User: How does this starting antibody Fv sit on its target, a glutaredoxin family protein from Aquabacterium sp.?

Target: MTQPASPPPRSSLWGLAVVLLLVFGGMQAWTWWRHERQGEAVKALAQPDQITMYTTTTCPYCAKAKVWLNGHGVPWRECNIDLDATCRATFEAQGAPGVPLLQVKGHWQLGFDPLWLTRALQTEPRQPSPSTDRSPRP

Starting design: VH: QVQLQQWGAGLLKPSETLSLTCAVYGGSIRGVDHSWIRQPPGKGLEWIGEIMFSGITHYNPSLKSRVTMSVDTSKNQFSLKVSSVTAADTAVYFCARDGLGEDNPMVWGKGTTVTVSS VL: QSVLTQPPSASGTPGQRVSISCSGSSSNIEAQLVWWYQQLPGTAPKLLIFDNNKRPSGVPDRFSGSKSGTSASLAISGLRSEDEADYYCAAFDDDIDALVFGTGTKVTVL

The predicted pose of the binder on its target:
Amino acid sequence: MTQPASPPPRSSLWGLAVVLLLVFGGMQAWTWWRHERQGEAVKALAQPDQITMYTTTTCPYCAKAKVWLNGHGVPWRECNIDLDATCRATFEAQGAPGVPLLQVKGHWQLGFDPLWLTRALQTEPRQPSPSTDRSPRP
Amino acid sequence: QVQLQQWGAGLLKPSETLSLTCAVYGGSIRGVDHSWIRQPPGKGLEWIGEIMFSGITHYNPSLKSRVTMSVDTSKNQFSLKVSSVTAADTAVYFCARDGLGEDNPMVWGKGTTVTVSS
Amino acid sequence: QSVLTQPPSASGTPGQRVSISCSGSSSNIEAQLVWWYQQLPGTAPKLLIFDNNKRPSGVPDRFSGSKSGTSASLAISGLRSEDEADYYCAAFDDDIDALVFGTGTKVTVL
Repeated sequence: MTQPASPPPRSSLWGLAVVLLLVFGGMQAWTWWRHERQGEAVKALAQPDQITMYTTTTCPYCAKAKVWLNGHGVPWRECNIDLDATCRATFEAQGAPGVPLLQVKGHWQLGFDPLWLTRALQTEPRQPSPSTDRSPRP
Repeated sequence: QVQLQQWGAGLLKPSETLSLTCAVYGGSIRGVDHSWIRQPPGKGLEWIGEIMFSGITHYNPSLKSRVTMSVDTSKNQFSLKVSSVTAADTAVYFCARDGLGEDNPMVWGKGTTVTVSS
Repeated sequence: QSVLTQPPSASGTPGQRVSISCSGSSSNIEAQLVWWYQQLPGTAPKLLIFDNNKRPSGVPDRFSGSKSGTSASLAISGLRSEDEADYYCAAFDDDIDALVFGTGTKVTVL
């Protein structure tokens, strides 16, 4: 008794399509979650006047960084070196080659990096005061 | 005071590789983002991509498989290559350098007309 | 999809106000900051507006930008003959991770 050759099962094509959709969806979900966690971490640490970002009018990654900071409710201050001469003078004094340039508690970073922001916000500001060594005189 | 001068072959056959170079005068290529934009005849601007001050490249996804950008710091130049060209790649190609403040504003090259023949 | 839509032309007489719309999506104009560029005939584009509504140094205050939802607008008040040019909006698109330009609007001064 001979059986005709059956066509290949179609379930393998549908199974592959399902796996590819799940991998793509899983990658999208993981990316969204990772970005959300970064924003919450920076927001939880940032206090007003701690983050300064030096920008120009045409910098696309400055624009993306502004949207990121504002969208996560992170307090920050813009120092646009095209529009503010004091900001430009400070930027030039750092000798930085470009923007965005970030300053947090006296620490400087070329480029926008939420992991760097998290670390910089956890660093104590430099405070050159010997009075913190002892209590006041009796 | 920063100026850009761009050049490259203006007439190509289909399947050839477009190669354009942009030289920076009056400023260093280091630490600054550079980009390429094209404008097909009678049409709008299309962003091709950029090479960031860090060396990281970002390309328009519609072109990414065919585009390579590079920097030659010893010559103060940056370059664009577009492989496997067709008539759809006919355009004026502009190089651009991001600005670094009021005395160093964003500048564009004058454009290079590239024609892909049949 | 990767293109912001503008009317192909707009016109006015000297002294009038001309507005140019720029229609995008939730992944570009709504989510990101908008630039406007002016391209005079035979020249490279020049920045007019950044951060939706801010002007760089040297750009007259008769150029103004605005954004609402997925649309942006450039207004030219007190239209002058030197304003005859092509105008392009631009924004970053979060979905394609690229800068996208508008289709362009040719402004004619009558």

Expert: VH Glu50, VH Met52, VH His58 and VL Phe92 surround target Tyr61, while CDR-H3 reaches target Asp82 and Arg88. VL Trp35 lies against target Thr58, Pro60 and Ala63, and VL aspartates pair with target Lys64 and Lys66.

All structures and binding outcomes here are computed, not measured. Numbering is sequential along each chain, and residues without a VH or VL label are the target's.

User: VL Gln32 rests on Val67. Does serine in its place make a stronger binder, a weaker one, or no difference?

Expert: A much weaker one, as predicted. No reliable pose emerges. Serine may be too short to reach the valine.

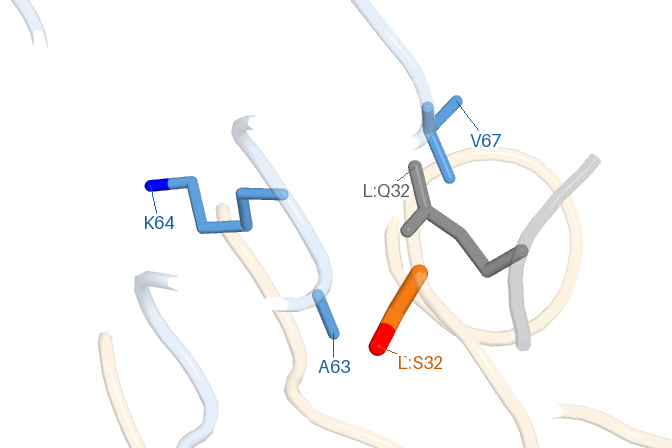
Serine (orange) in place of VL Gln32 (gray), with target Ala63, Lys64 and Val67 in blue. Dashes in these pictures mark polar contacts in a single prediction; the discussion ignores those that don't recur across predictions.

User: VL Leu33 touches Ala63, Lys66 and Val67. Should tryptophan in its place go into affinity maturation?

Expert: No; it is predicted to undermine binding severely. The mutant cannot be placed with confidence, perhaps because the bulky ring crowds this target helix.

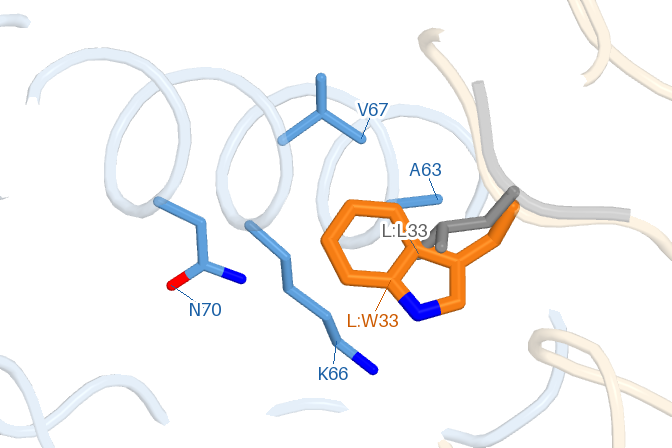
Tryptophan in place of VL Leu33, overlaid on the parent's pose near Ala63, Lys66 and Val67.

User: VL Phe50, in the framework, lies against Thr57 and Leu83. Would isoleucine there be a step backward?

Expert: Yes, predicted binding worsens sharply, and the pose is uncertain. A branched side chain may cover this surface less well than a flat ring.

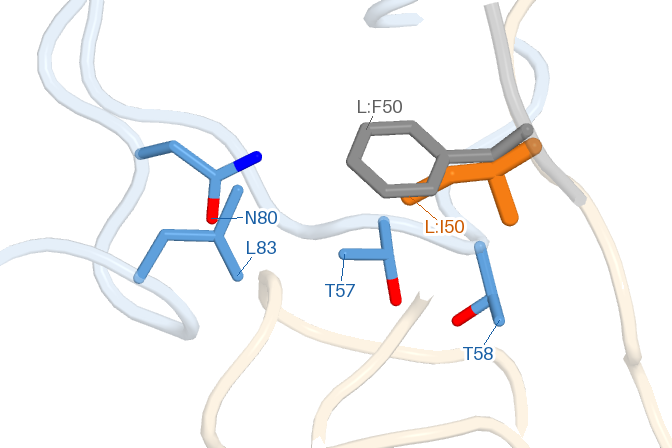
Isoleucine in place of VL Phe50, overlaid on the parent's pose near Thr57 and Leu83.

User: Tighter or looser with serine in place of VH Gly101, whose backbone hydrogen-bonds to Asp82?

Expert: Far looser in the prediction, with no dependable pose. CDR-H3 may need glycine's small size or backbone freedom here.

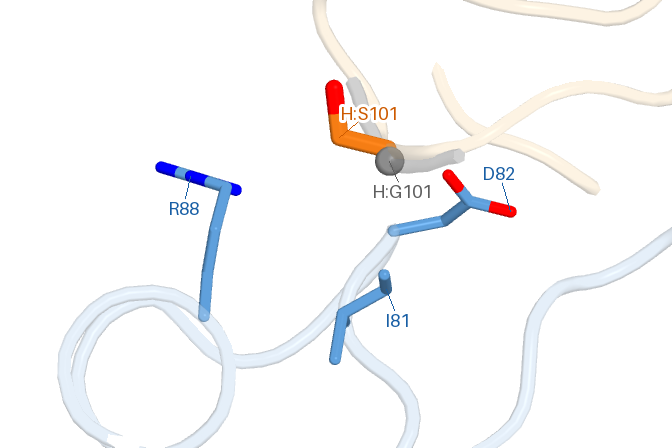
Serine in place of VH Gly101, overlaid on the parent's pose near Ile81, Asp82 and Arg88.

User: VH Glu102 has a salt bridge to Arg88 and a backbone hydrogen bond to Asp82. How does the aspartate mutant compare with the parent?

Expert: Its predicted affinity matches closely, so the parent stays. It bonds to Asp82 backbone to backbone but loses the bridge, which suggests that the bridge contributes little. Elsewhere, VH Met52 trades Tyr61 for Leu110, which VH Phe53 leaves.

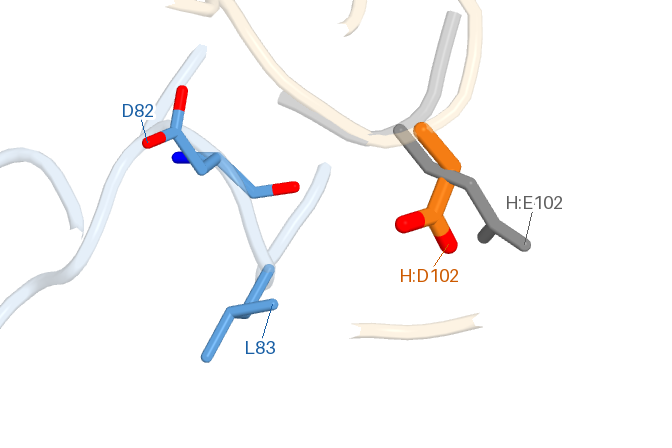
Aspartate in place of VH Glu102 near Asp82 and Leu83, with the parent overlaid on the mutant's pose.

User: VL Phe92 leans on Tyr61 and Lys64. With glutamate in its place, is binding tightened or loosened?

Expert: Greatly loosened, by the look of the prediction. No trustworthy pose remains. A possible charge pair with Lys64 apparently cannot replace the ring's packing.

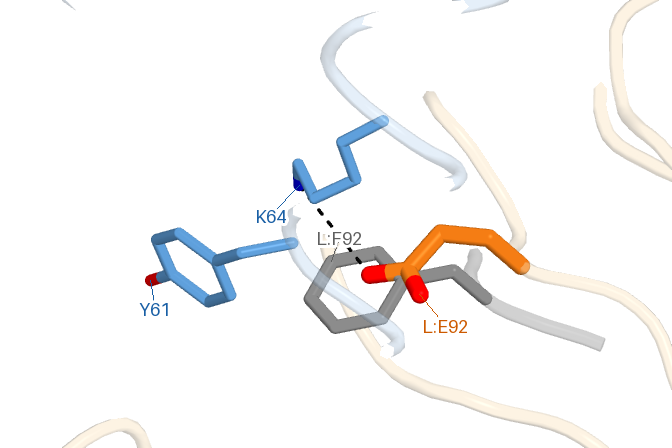
Glutamate in place of VL Phe92, with Tyr61 and Lys64.

User: Sort leucine in place of VL Phe50, the ring on Thr57 and Leu83: stronger, weaker or unchanged?

Expert: Predicted to be much weaker, again without a settled pose. Taken with isoleucine, this suggests that hydrophobicity alone is insufficient and the ring's shape matters.

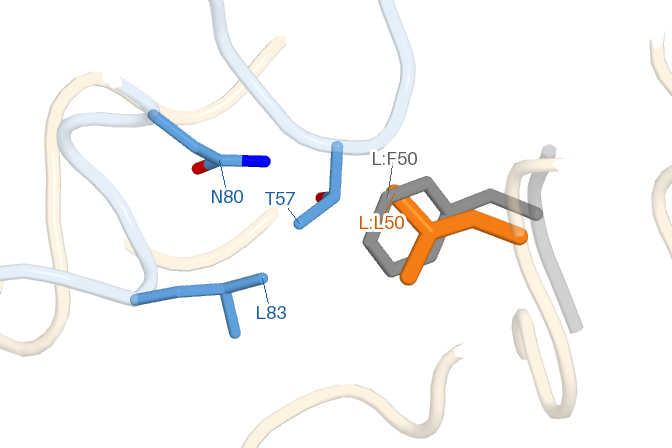
Leucine in place of VL Phe50, with Thr57, Asn80 and Leu83.

User: VL Asp51 pairs with Lys66 but sits near the like charge of Glu78. Is threonine there worth carrying forward?

Expert: No; expected binding falls steeply. The pose is unclear, but losing the salt bridge probably costs more than easing the repulsion gains.

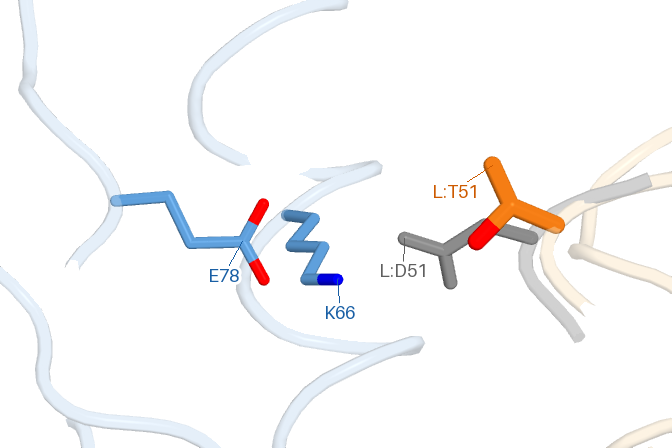
Threonine in place of VL Asp51, with Lys66 and Glu78.

User: Would leucine in place of VH Met106, which touches Thr58, set the binder back?

Expert: No, predicted binding stands about still, and the starting design remains the parent. Leucine also reaches Thr58 and seems an adequate hydrophobic substitute, although contacts elsewhere lapse, including VL Gln32 with Val67.

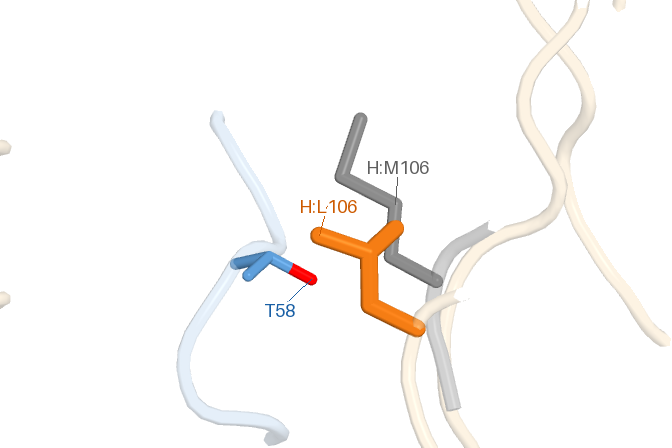
Leucine in place of VH Met106, with Thr58.

User: VH Asp33, in CDR-H1, only grazes Tyr61. Tighter or looser with asparagine?

Expert: Tighter, as modelled, and this mutant becomes the parent. Asparagine hydrogen-bonds to the backbone of Val99, plausibly because its amide can donate a bond where aspartate cannot. The pose also shifts: VH Asp98 bonds to Thr56, while VH Met52 and VH Ile56 take over Leu110 from VH Phe53. That rearrangement may contribute.

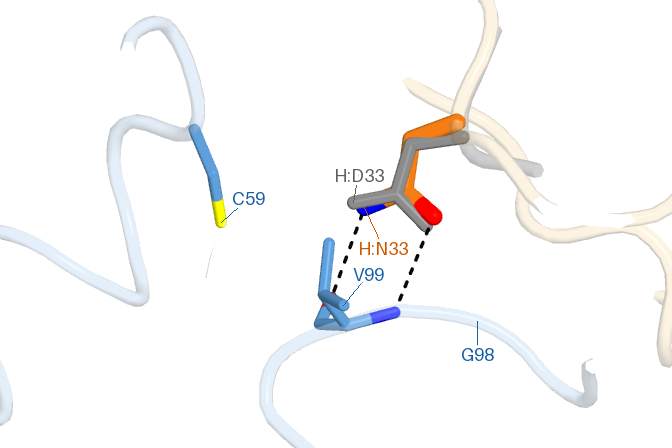
Asparagine in place of VH Asp33 near Cys59, Gly98 and Val99, with the earlier binder overlaid on the new pose.

User: VH Phe53 now just brushes Ala96 and Pro97. Does tyrosine in its place tighten or loosen binding?

Expert: It tightens predicted binding, and the change is kept. Tyrosine settles against Pro97, as do VH Met52 and VH Ser54, while VH Glu50 gains packing with Tyr61. A snugger fit of CDR-H2 around the proline is the likely reason.

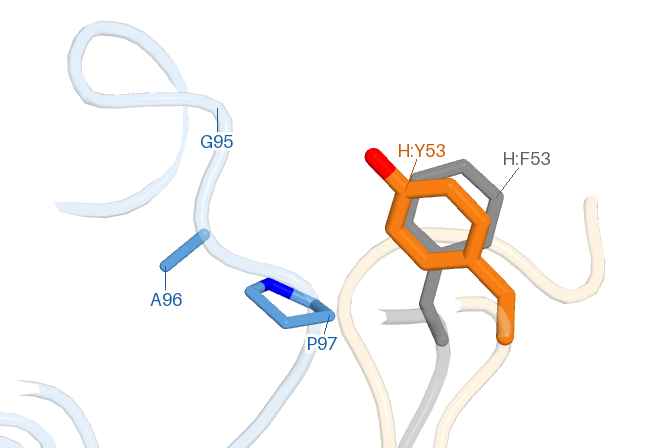
Tyrosine in place of VH Phe53, with Gly95, Ala96 and Pro97.

User: VL Asp97 forms a salt bridge with Lys64. Is the tryptophan mutant stronger, weaker or the same?

Expert: Far weaker than the parent, the prediction says. Tryptophan lies against Lys64, and VL Asp94 takes up a bridge to it. Apparently neither makes up for the original charge pair.

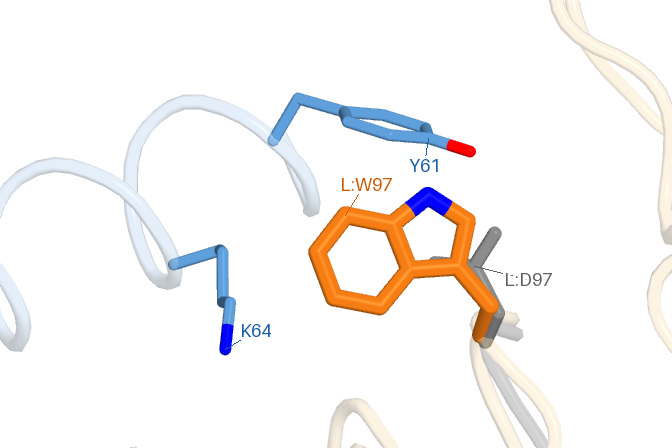
Tryptophan in place of VL Asp97, with Tyr61 and Lys64.

User: VH Val32 scarcely reaches Pro97. Should glutamate in its place go into the maturation round?

Expert: No; it is expected to weaken binding. Glutamate bridges to Arg88 but also approaches Asp82, and that repulsion may outweigh the new pairing.

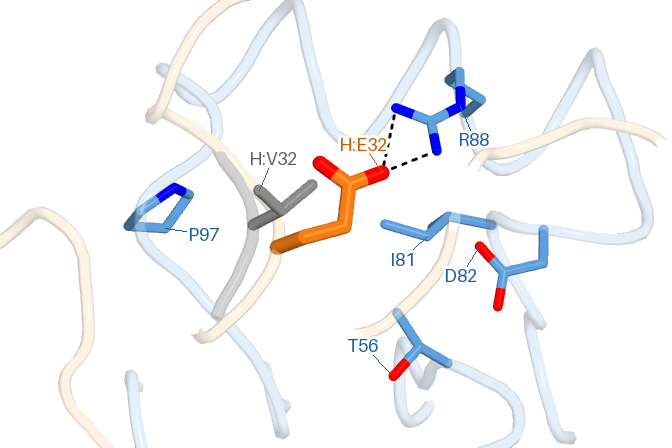
Glutamate in place of VH Val32, with Asp82, Arg88 and Pro97.

User: Is threonine in place of VH His58, which sits against Tyr61, a step backward?

Expert: Yes, computed binding worsens. Threonine still touches Tyr61, but VH Glu50 loses its packing there. Histidine's ring probably encloses the tyrosine better.

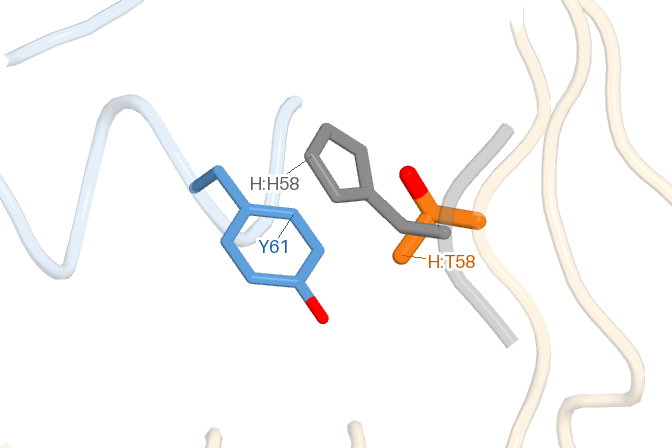
Threonine in place of VH His58, with Tyr61.

User: Tighter or looser with tryptophan in place of VL Phe92, the ring against Tyr61 and Lys64?

Expert: Looser, by prediction. Tryptophan keeps both contacts and adds Pro60, so the contacts alone do not explain the drop. The site may simply fit phenylalanine better.

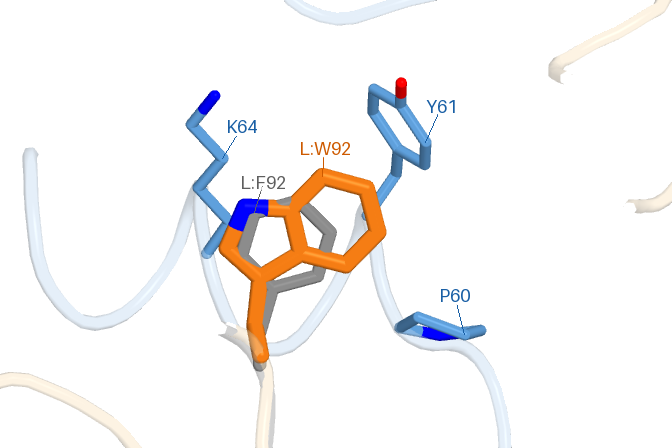
Tryptophan in place of VL Phe92, with Pro60, Tyr61 and Lys64.

User: VH Leu100 touches Ile81, and its backbone bonds to Asp82. How does alanine there compare with the parent?

Expert: It outperforms the parent in predicted affinity and is kept. The Ile81 contact goes, the backbone bond stays, and VH Tyr53 gains a hydrogen bond to the backbone of Gly95. Less bulk may let the loops seat better.

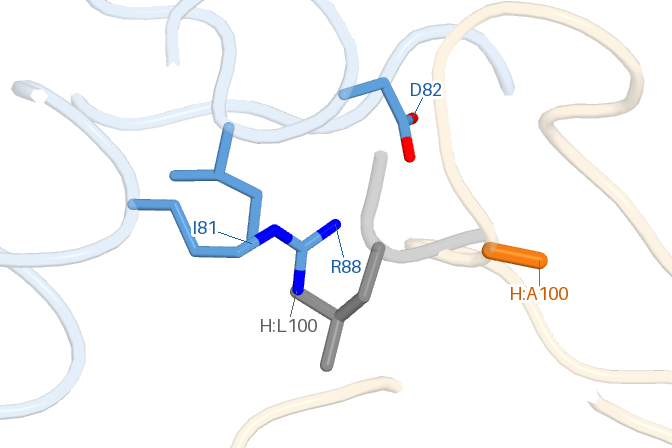
Alanine in place of VH Leu100, with Ile81, Asp82 and Arg88.

User: Which design is best overall?

Expert: The one with asparagine in place of VH Asp33, tyrosine in place of VH Phe53 and alanine in place of VH Leu100. It is predicted to bind far better than the start, with a confidently modelled interface.

Final design: VH: QVQLQQWGAGLLKPSETLSLTCAVYGGSIRGVNHSWIRQPPGKGLEWIGEIMYSGITHYNPSLKSRVTMSVDTSKNQFSLKVSSVTAADTAVYFCARDGAGEDNPMVWGKGTTVTVSS VL: QSVLTQPPSASGTPGQRVSISCSGSSSNIEAQLVWWYQQLPGTAPKLLIFDNNKRPSGVPDRFSGSKSGTSASLAISGLRSEDEADYYCAAFDDDIDALVFGTGTKVTVL

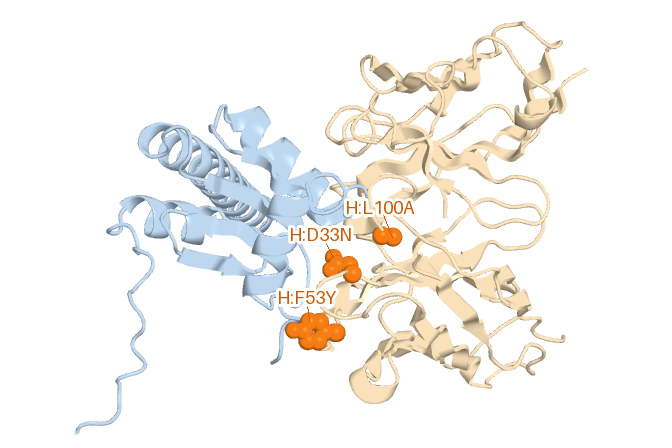
The final complex, with the target pale blue, the binder pale orange and the changed side chains as orange spheres.

User: What does this target want from a binder?

Expert: The predictions favor neutral hydrogen-bonding side chains facing the target backbone from Gly95 to Val99, as VH Asn33 and VH Tyr53 provide. Near Asp82 they favor small residues that bond through their backbones, VH Ala100 and VH Gly101.

They also favor well-fitted rings, with VL Phe50 on Thr57 and both VH His58 and VL Phe92 on Tyr61. Along the helix, they prefer VL Gln32 and VL Leu33 against Val67, and the acidic VL Asp51 and VL Asp97 opposite Lys66 and Lys64. VH Glu102 and VH Met106 each tolerate a conservative change.

They argue against removing those rings or lysine pairings, enlarging VL Leu33 or VL Phe92 to tryptophan, and putting an acid near Asp82 in place of VH Val32.